Designing a minibinder for a glutaredoxin

The target is a glutaredoxin from a Gammaproteobacteria bacterium.

Target sequence: MSRFPSRRALIDLMSRFVLFQDPWCPFCSRVTRFLDSNQYSLPMRNVAQDHDAYRELVEGGGRGTVPCLRIQQEDGSYRWLYESIDIINFLKVELAS

Starting binder sequence: SERLLREIDELYEFLVSKGFDERRARRHARKLKRIVRRAKSPRELRKLVFKEMIKIADEFTGSESELNPRLSRIMNIIKAMLQ

Modelled complex:
């Protein structure tokens, strides 16, 4: 039995994450370049165009800055991880099997 | 525009105040000003300014939460030109 996650298991793992971002933000570009270079994909919310996304970011995360990764915890709550470098380091760990 | 040039000066001062190498910060600021003066369209302005800002972000060792608002102000001015 392979210890590598299947493509479906990797897709399911990535479903726990949502990237709150703005395509006009250079730090958001750092995260999306990391995702693209590793051929990863995850759902994104554009806080500059989506007022509900911006409100959720502020109310849930505590501030309206991007990038921010919303992480669904096992108990159904959300962790809000700010700072592009911290997001990248977190994703490196989560996606390494 | 004169507002963009002023915001670039403020970005320069901020970078130096946070320990960014002064000569490199000056080169970035001068490049950004040259782009603002020479760009043929708001779309070209966005592309070239954004590319330079990525370099600044990659070289910056301080807090993103402090730099991000300054970069966003410049990008928002350019965004308004596209509307």
């Amino acid at each position: 039995m392979s210890r590598f996650p299947s493509r479906r298991a990797l897709i399911d793992l990535m479903s726990r994450f949502v990237l709150f971002q703005d395509p006009w933000c250079p730090f958001c570009s750092r995260v999306t370049r990391f995702l693209d270079s590793n051929q990863y994909s995850l759902p994104m919310r554009n806080v500059a165009q989506d007022h509900d996304a911006y409100r959720e970011l502020v109310e849930g995360g505590g501030r309206g800055t991007v990038p921010c990764l919303r992480i669904q915890q096992e108990d159904g709550s959300y962790r809000w991880l700010y700072e592009s470098i911290d997001i990248i380091n977190f994703l490196k760990v989560e996606l390494a099997s | 525009s004169e507002r963009l040039l002023r915001e670039i000066d403020e970005l320069y001062e901020f970078l130096v105040s946070k320990g960014f190498d002064e000569r490199r910060a000056r080169r970035h600021a001068r490049k950004l000003k040259r782009i603002v003066r020479r760009a043929k369209s708001p779309r070209e302005l966005r592309k070239l300014v954004f590319k330079e800002m990525i370099k600044i972000a990659d070289e910056f060792t301080g807090s993103e939460s402090e730099l991000n608002p300054r970069l966003s102000r410049i990008m928002n001015i350019i965004k308004a030109m596209l509307q």

All structures and binding outcomes here are computed predictions, and none has been tested by experiment.

1. Problem: The binder's Glu64, in helix 4, lies against the target's Phe27, Glu83 and Ser84, forms a salt bridge with Arg30, and hydrogen-bonds to Ser84 and the backbone from Glu83 to Ile85. Does E64M improve the predicted fit? Solution: No, predicted binding worsens sharply, and no reliable complex emerges. Methionine has no carboxylate, so it probably leaves these polar groups without a partner.

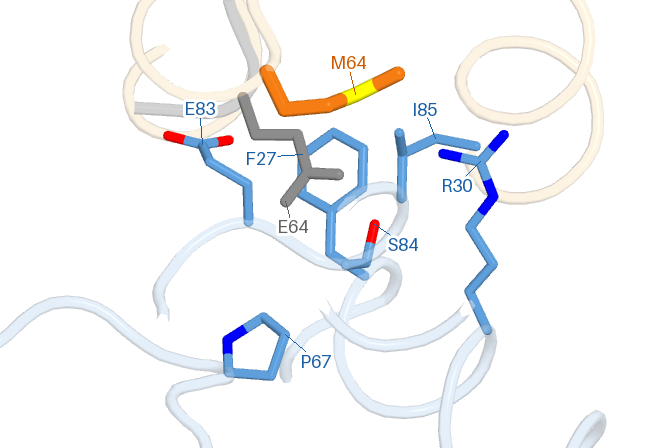
E64M near the target's Phe27, Arg30 and Ser84, with the old side chain gray, the new one orange and target residues blue. Only one of the repeated predictions is pictured each time, with dashes for its possible hydrogen bonds; a bond that most other predictions lack is treated as absent in the text.

2. Problem: Will E64L, replacing the same hydrogen-bonding glutamate, let the binder engage the target more strongly? Solution: No, far less strongly in the prediction, which finds no convincing pose. Leucine could cover the target's Phe27, but nonpolar contact apparently cannot replace the polar bonds. The starting design remains the running best.

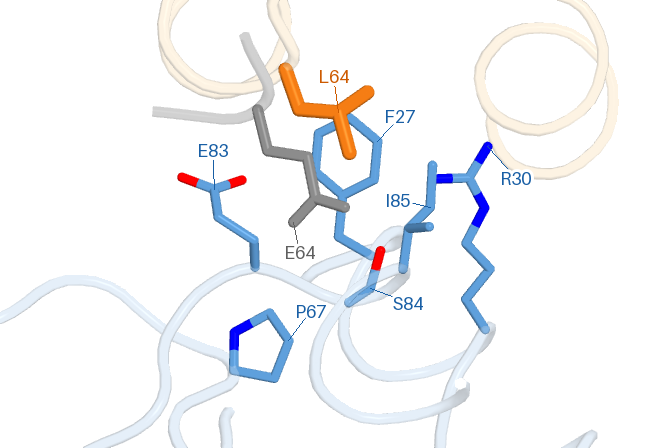
E64L beside the target's Phe27, Arg30 and Ser84.

3. Problem: E64D shortens that glutamate, which reaches the target's Arg30 and Ser84, by one carbon. Is it an upgrade? Solution: Yes, a predicted upgrade, and the new running best. Asp64 gives up the Arg30 salt bridge and the Ile85 bond, but still touches Phe27 and hydrogen-bonds to Glu83 and Ser84. The shorter side chain may hold its carboxylate against Ser84 with less loss of flexibility.

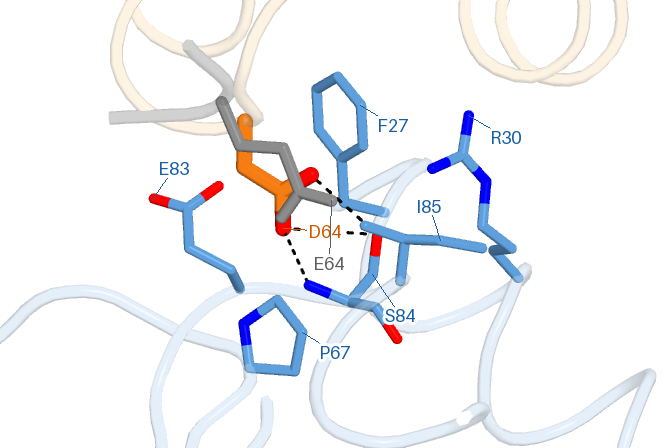
E64D with the target's Arg30, Glu83, Ser84 and Ile85.

4. Problem: The binder's Tyr12, in helix 1, has no lasting target contact, and its loop residue Ser63 grazes the target's Glu83. Do Y12F and S63T together impair binding? Solution: No, predicted binding is left intact, though no better. Phe12 stays clear of the target, and Thr63 rests against Glu83 to no evident benefit. Neither mutation is kept.

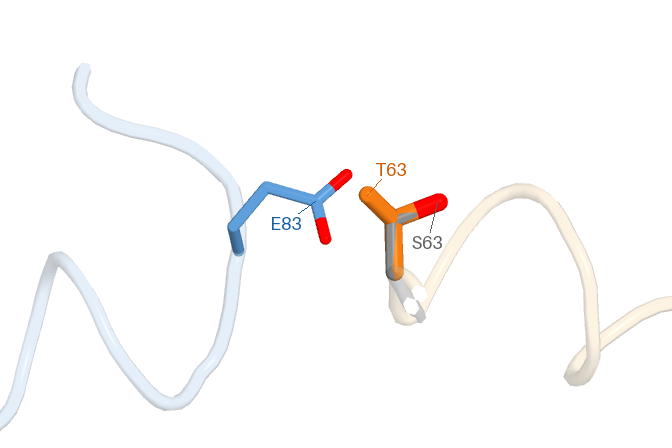
S63T next to the target's Glu83.

5. Problem: The binder's Asp64 hydrogen-bonds to the target's Ser84, and Lys79, in helix 4, leans on the target's Trp24. How is binding affected by D64H with K79F? Solution: Very negatively, according to the prediction, which cannot place the binder reliably. Losing the carboxylate is a likely cause, given the earlier results at 64, but Phe79 may contribute.

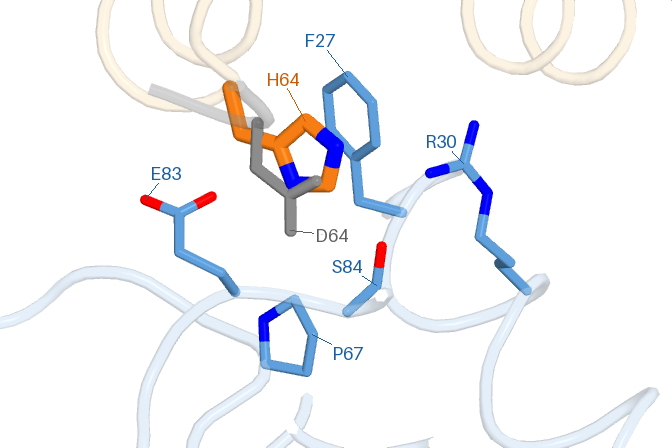
D64H among the target's Phe27, Arg30, Glu83 and Ser84.

6. Problem: Gain, loss or no change from Y12F alone, at a binder position with no regular target contact? Solution: No predicted change. Phe12 also stays off the interface, so the missing hydroxyl seems irrelevant to binding. The running best keeps Tyr12.

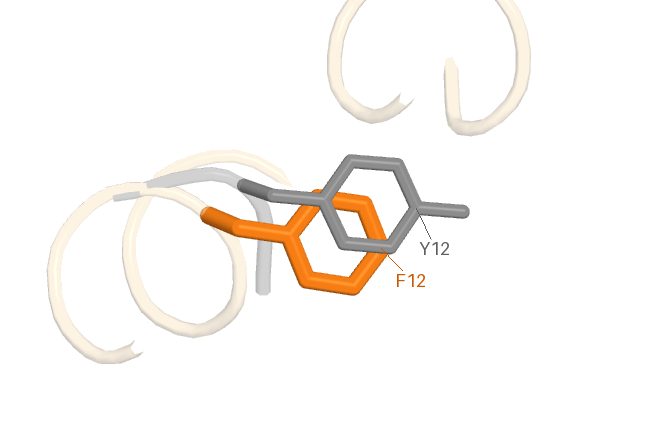
Y12F, with no target residue near enough to be drawn.

7. Problem: In the running best, Arg46 of helix 3 touches the target's Trp24 and hydrogen-bonds to the Pro23 backbone, while Leu82 of helix 4 also touches Trp24. Do R46Y and L82V improve complementarity? Solution: No, predicted binding worsens greatly. Tyr46 still meets Trp24 but loses the hydrogen bond, and the shorter Val82 falls out of contact. Either a poorly fitting ring or thinner cover for Trp24 could be responsible.

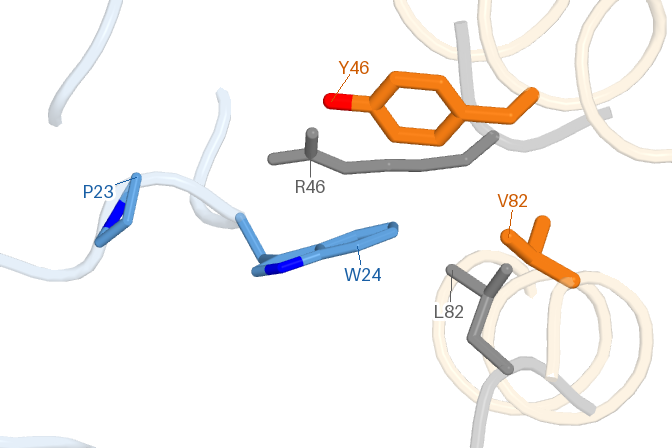
R46Y and L82V with the target's Pro23 and Trp24.

8. Problem: The binder's Phe50, in helix 3, covers the target's Trp24, Cys25, Pro26 and Ser29, and Asn68, in helix 4, touches Phe27. Will F50Q with N68D make the binder engage more strongly? Solution: No, less strongly, as modelled. Gln50 trades that packing for hydrogen bonds to the target's Ser29 and Pro23 backbone, while Asp68 stays on Phe27. The binder's Ile54 also slips off Pro26. Polar bonds seem a poor exchange for an aromatic ring on this patch, although the new charge at 68 could also hurt.

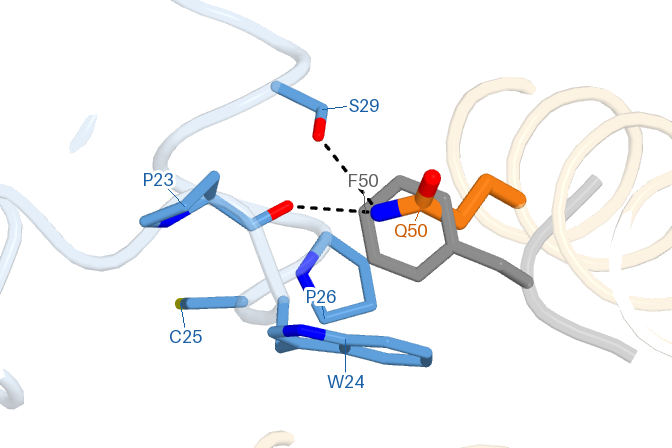
F50Q against the target's Pro23, Trp24, Pro26 and Ser29.

9. Problem: Phe50 spans the same target patch, and the binder's Leu67, in helix 4, rests on the target's Phe27. Is F50W with L67F an upgrade? Solution: No, a predicted downgrade. Trp50 reaches only Trp24, while Phe67 remains on Phe27. The binder's Phe60 now meets Phe27, but its Met53 leaves Pro26 and its Arg46 leaves Trp24. The larger rings probably push the binder into a less snug position.

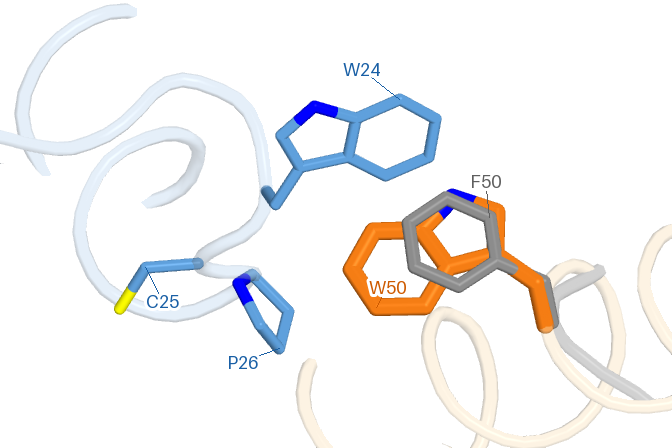
F50W near the target's Trp24, Cys25 and Pro26, with the old binder laid onto the new pose.

10. Problem: Beside Phe50 and its patch around the target's Pro26, the binder's Ile54 contacts Pro26 and Ser29. Do F50I and I54F, which swap these side chains, impair binding? Solution: Yes, predicted binding is badly impaired, with no dependable docking. Composition is unchanged, so the surface appears to need the right shape at each position as well as hydrophobicity.

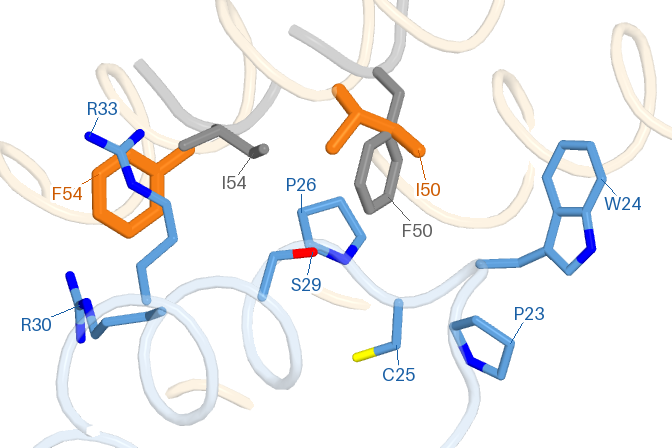
F50I and I54F facing the target's Trp24, Pro26, Ser29 and Arg33.

11. Problem: How is binding affected by S63T alone, where the binder's serine just brushes the target's Glu83? Solution: It isn't, really, in the prediction. Thr63 is similarly marginal, and a new hydrogen bond from the binder's Ser65 to Glu83 brings no clear benefit. The running best still carries only E64D.

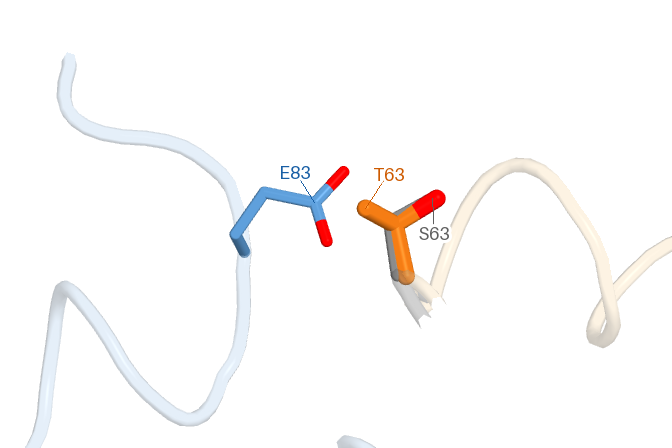
S63T and the target's Glu83.

12. Problem: The binder's Arg46 contacts the target's Trp24 and Pro23 backbone, and Asn68 sits against Phe27. Gain, loss or no change from R46I with N68A? Solution: A predicted gain, and both mutations join the running best. Ile46 stays on Trp24 without the backbone bond, and Ala68 stays on Phe27. The binder's Lys79 gains a salt bridge to the target's Asp22, while Phe50 leaves Ser29 and Leu82 leaves Trp24. Alanine favors helices and may fit more easily beside Phe27, but neither mutation can be credited separately.

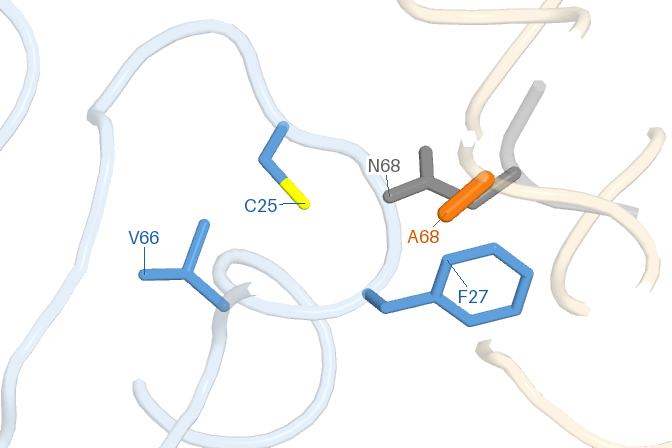
N68A near the target's Cys25, Phe27 and Val66.

13. Problem: The binder's Asp64 bonds to the target's Ser84, and Met75, in helix 4, lies on Trp24. Do D64E and M75W improve complementarity? Solution: No, predicted binding worsens substantially. Glu64 regains the Arg30 salt bridge and Trp75 still touches Trp24, but the bridge from the binder's Lys79 to Asp22 disappears. Glutamate has already fared worse than aspartate here, and the bulky tryptophan may add crowding.

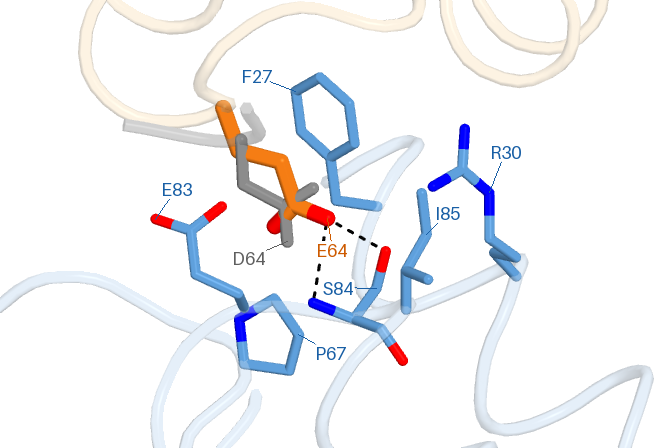
D64E with the target's Phe27, Arg30, Glu83 and Ser84.

14. Problem: The binder's Ala57, in helix 3, touches the target's Phe27 and makes a backbone hydrogen bond with Arg30. Leu71, in helix 4, meets Pro26 and Phe27. Will A57Y with L71F strengthen engagement? Solution: No, it is predicted to be far weaker, and the binder finds no settled position. There is probably too little room for added rings where these helices close around Pro26 and Phe27.

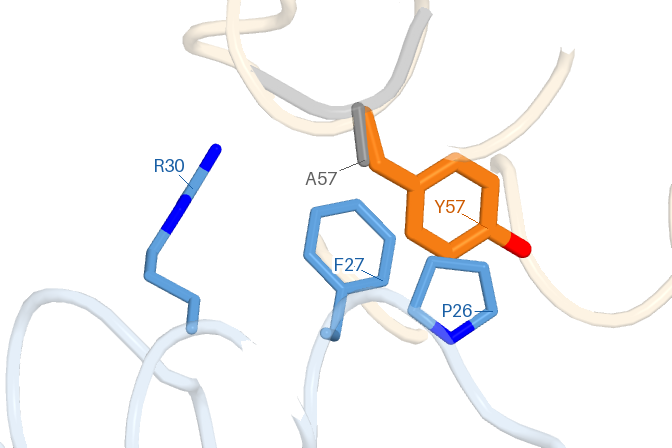
A57Y beside the target's Pro26, Phe27 and Arg30.

15. Problem: The binder's Met53, in helix 3, contacts the target's Pro26, and Asp64 bonds to Ser84. Is M53F with D64N an upgrade? Solution: No, a large predicted downgrade, without a trustworthy complex. Asparagine keeps aspartate's size but lacks its charge, which may weaken the hydrogen bonds. Phe53 could equally be crowding Pro26.

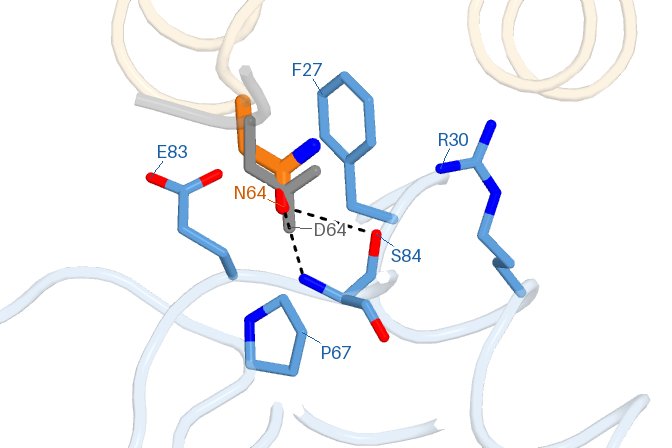
D64N near the target's Phe27, Glu83 and Ser84.

16. Problem: Ile46 of the binder rests on the target's Trp24, while Asp64 holds Ser84. Do I46R and D64M impair binding? Solution: Yes, predicted binding is severely impaired, and the pose becomes uncertain. Earlier designs dock with Arg46, whereas Met64 alone disrupts the starting complex, so methionine is the likelier cause.

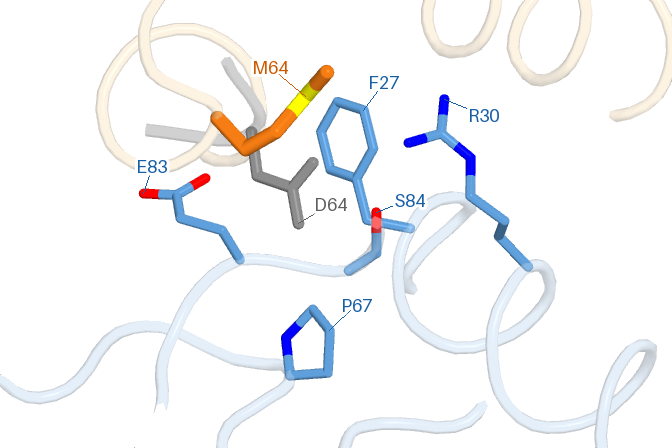
D64M among the target's Phe27, Arg30 and Ser84.

17. Problem: The binder's Phe50 now covers the target's Trp24, Cys25 and Pro26, and Asp64 bonds to Glu83 and Ser84. How is binding affected by F50I with D64S? Solution: Very negatively in the model, which yields no credible arrangement. Isoleucine lacks the broad ring and serine lacks the carboxylate, so both anchors may be weakened at once.

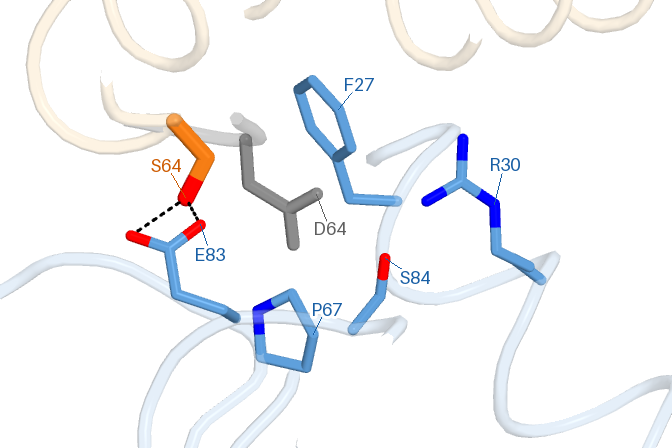
D64S with the target's Phe27, Glu83 and Ser84.

18. Problem: The binder's Ile46 touches the target's Trp24, and Ser63 skims Glu83. Gain, loss or no change from I46Q with S63T? Solution: A predicted gain, and both mutations are kept. Gln46 still lies on Trp24 and Thr63 still only skims Glu83, so the contacts do not explain the improvement. The earlier neutral result for S63T hints at glutamine, but I46Q is never tested alone.

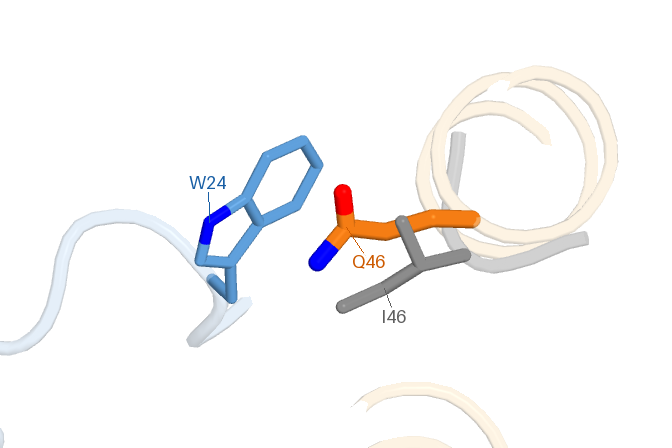
I46Q against the target's Trp24.

This candidate is the best overall. It carries R46Q, S63T, E64D and N68A, has a confidently modelled interface, and is predicted to bind far better than the starting design.

Final binder sequence: SERLLREIDELYEFLVSKGFDERRARRHARKLKRIVRRAKSPRELQKLVFKEMIKIADEFTGTDSELAPRLSRIMNIIKAMLQ

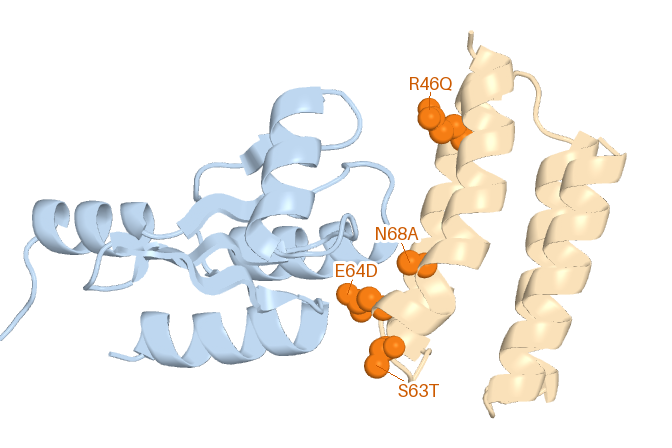
The whole final complex, with the target pale blue, the binder pale orange and side chains that differ from the start as orange spheres.

What does this target want from a binder? The predictions favor close nonpolar cover of its Trp24, Pro26 and Phe27 by helices 3 and 4. On the binder, that means phenylalanine at 50, aliphatic side chains at Met53, Ile54, Leu67, Leu71 and Met75, and small ones at Ala57 and Ala68. Gln46 suits the edge beside Trp24, although the evidence for it and for Ala68 comes from paired mutations.

The predictions also favor a short carboxylate at binder position 64, hydrogen-bonded to the target's Ser84, even at the cost of a salt bridge. The binder's Asp58, never varied, pairs with the target's Arg30 and Arg33. The changes to avoid are removing the acid at 64, replacing Phe50 and adding bulky aromatic rings to the packed face, since every candidate that does so has worse predicted binding.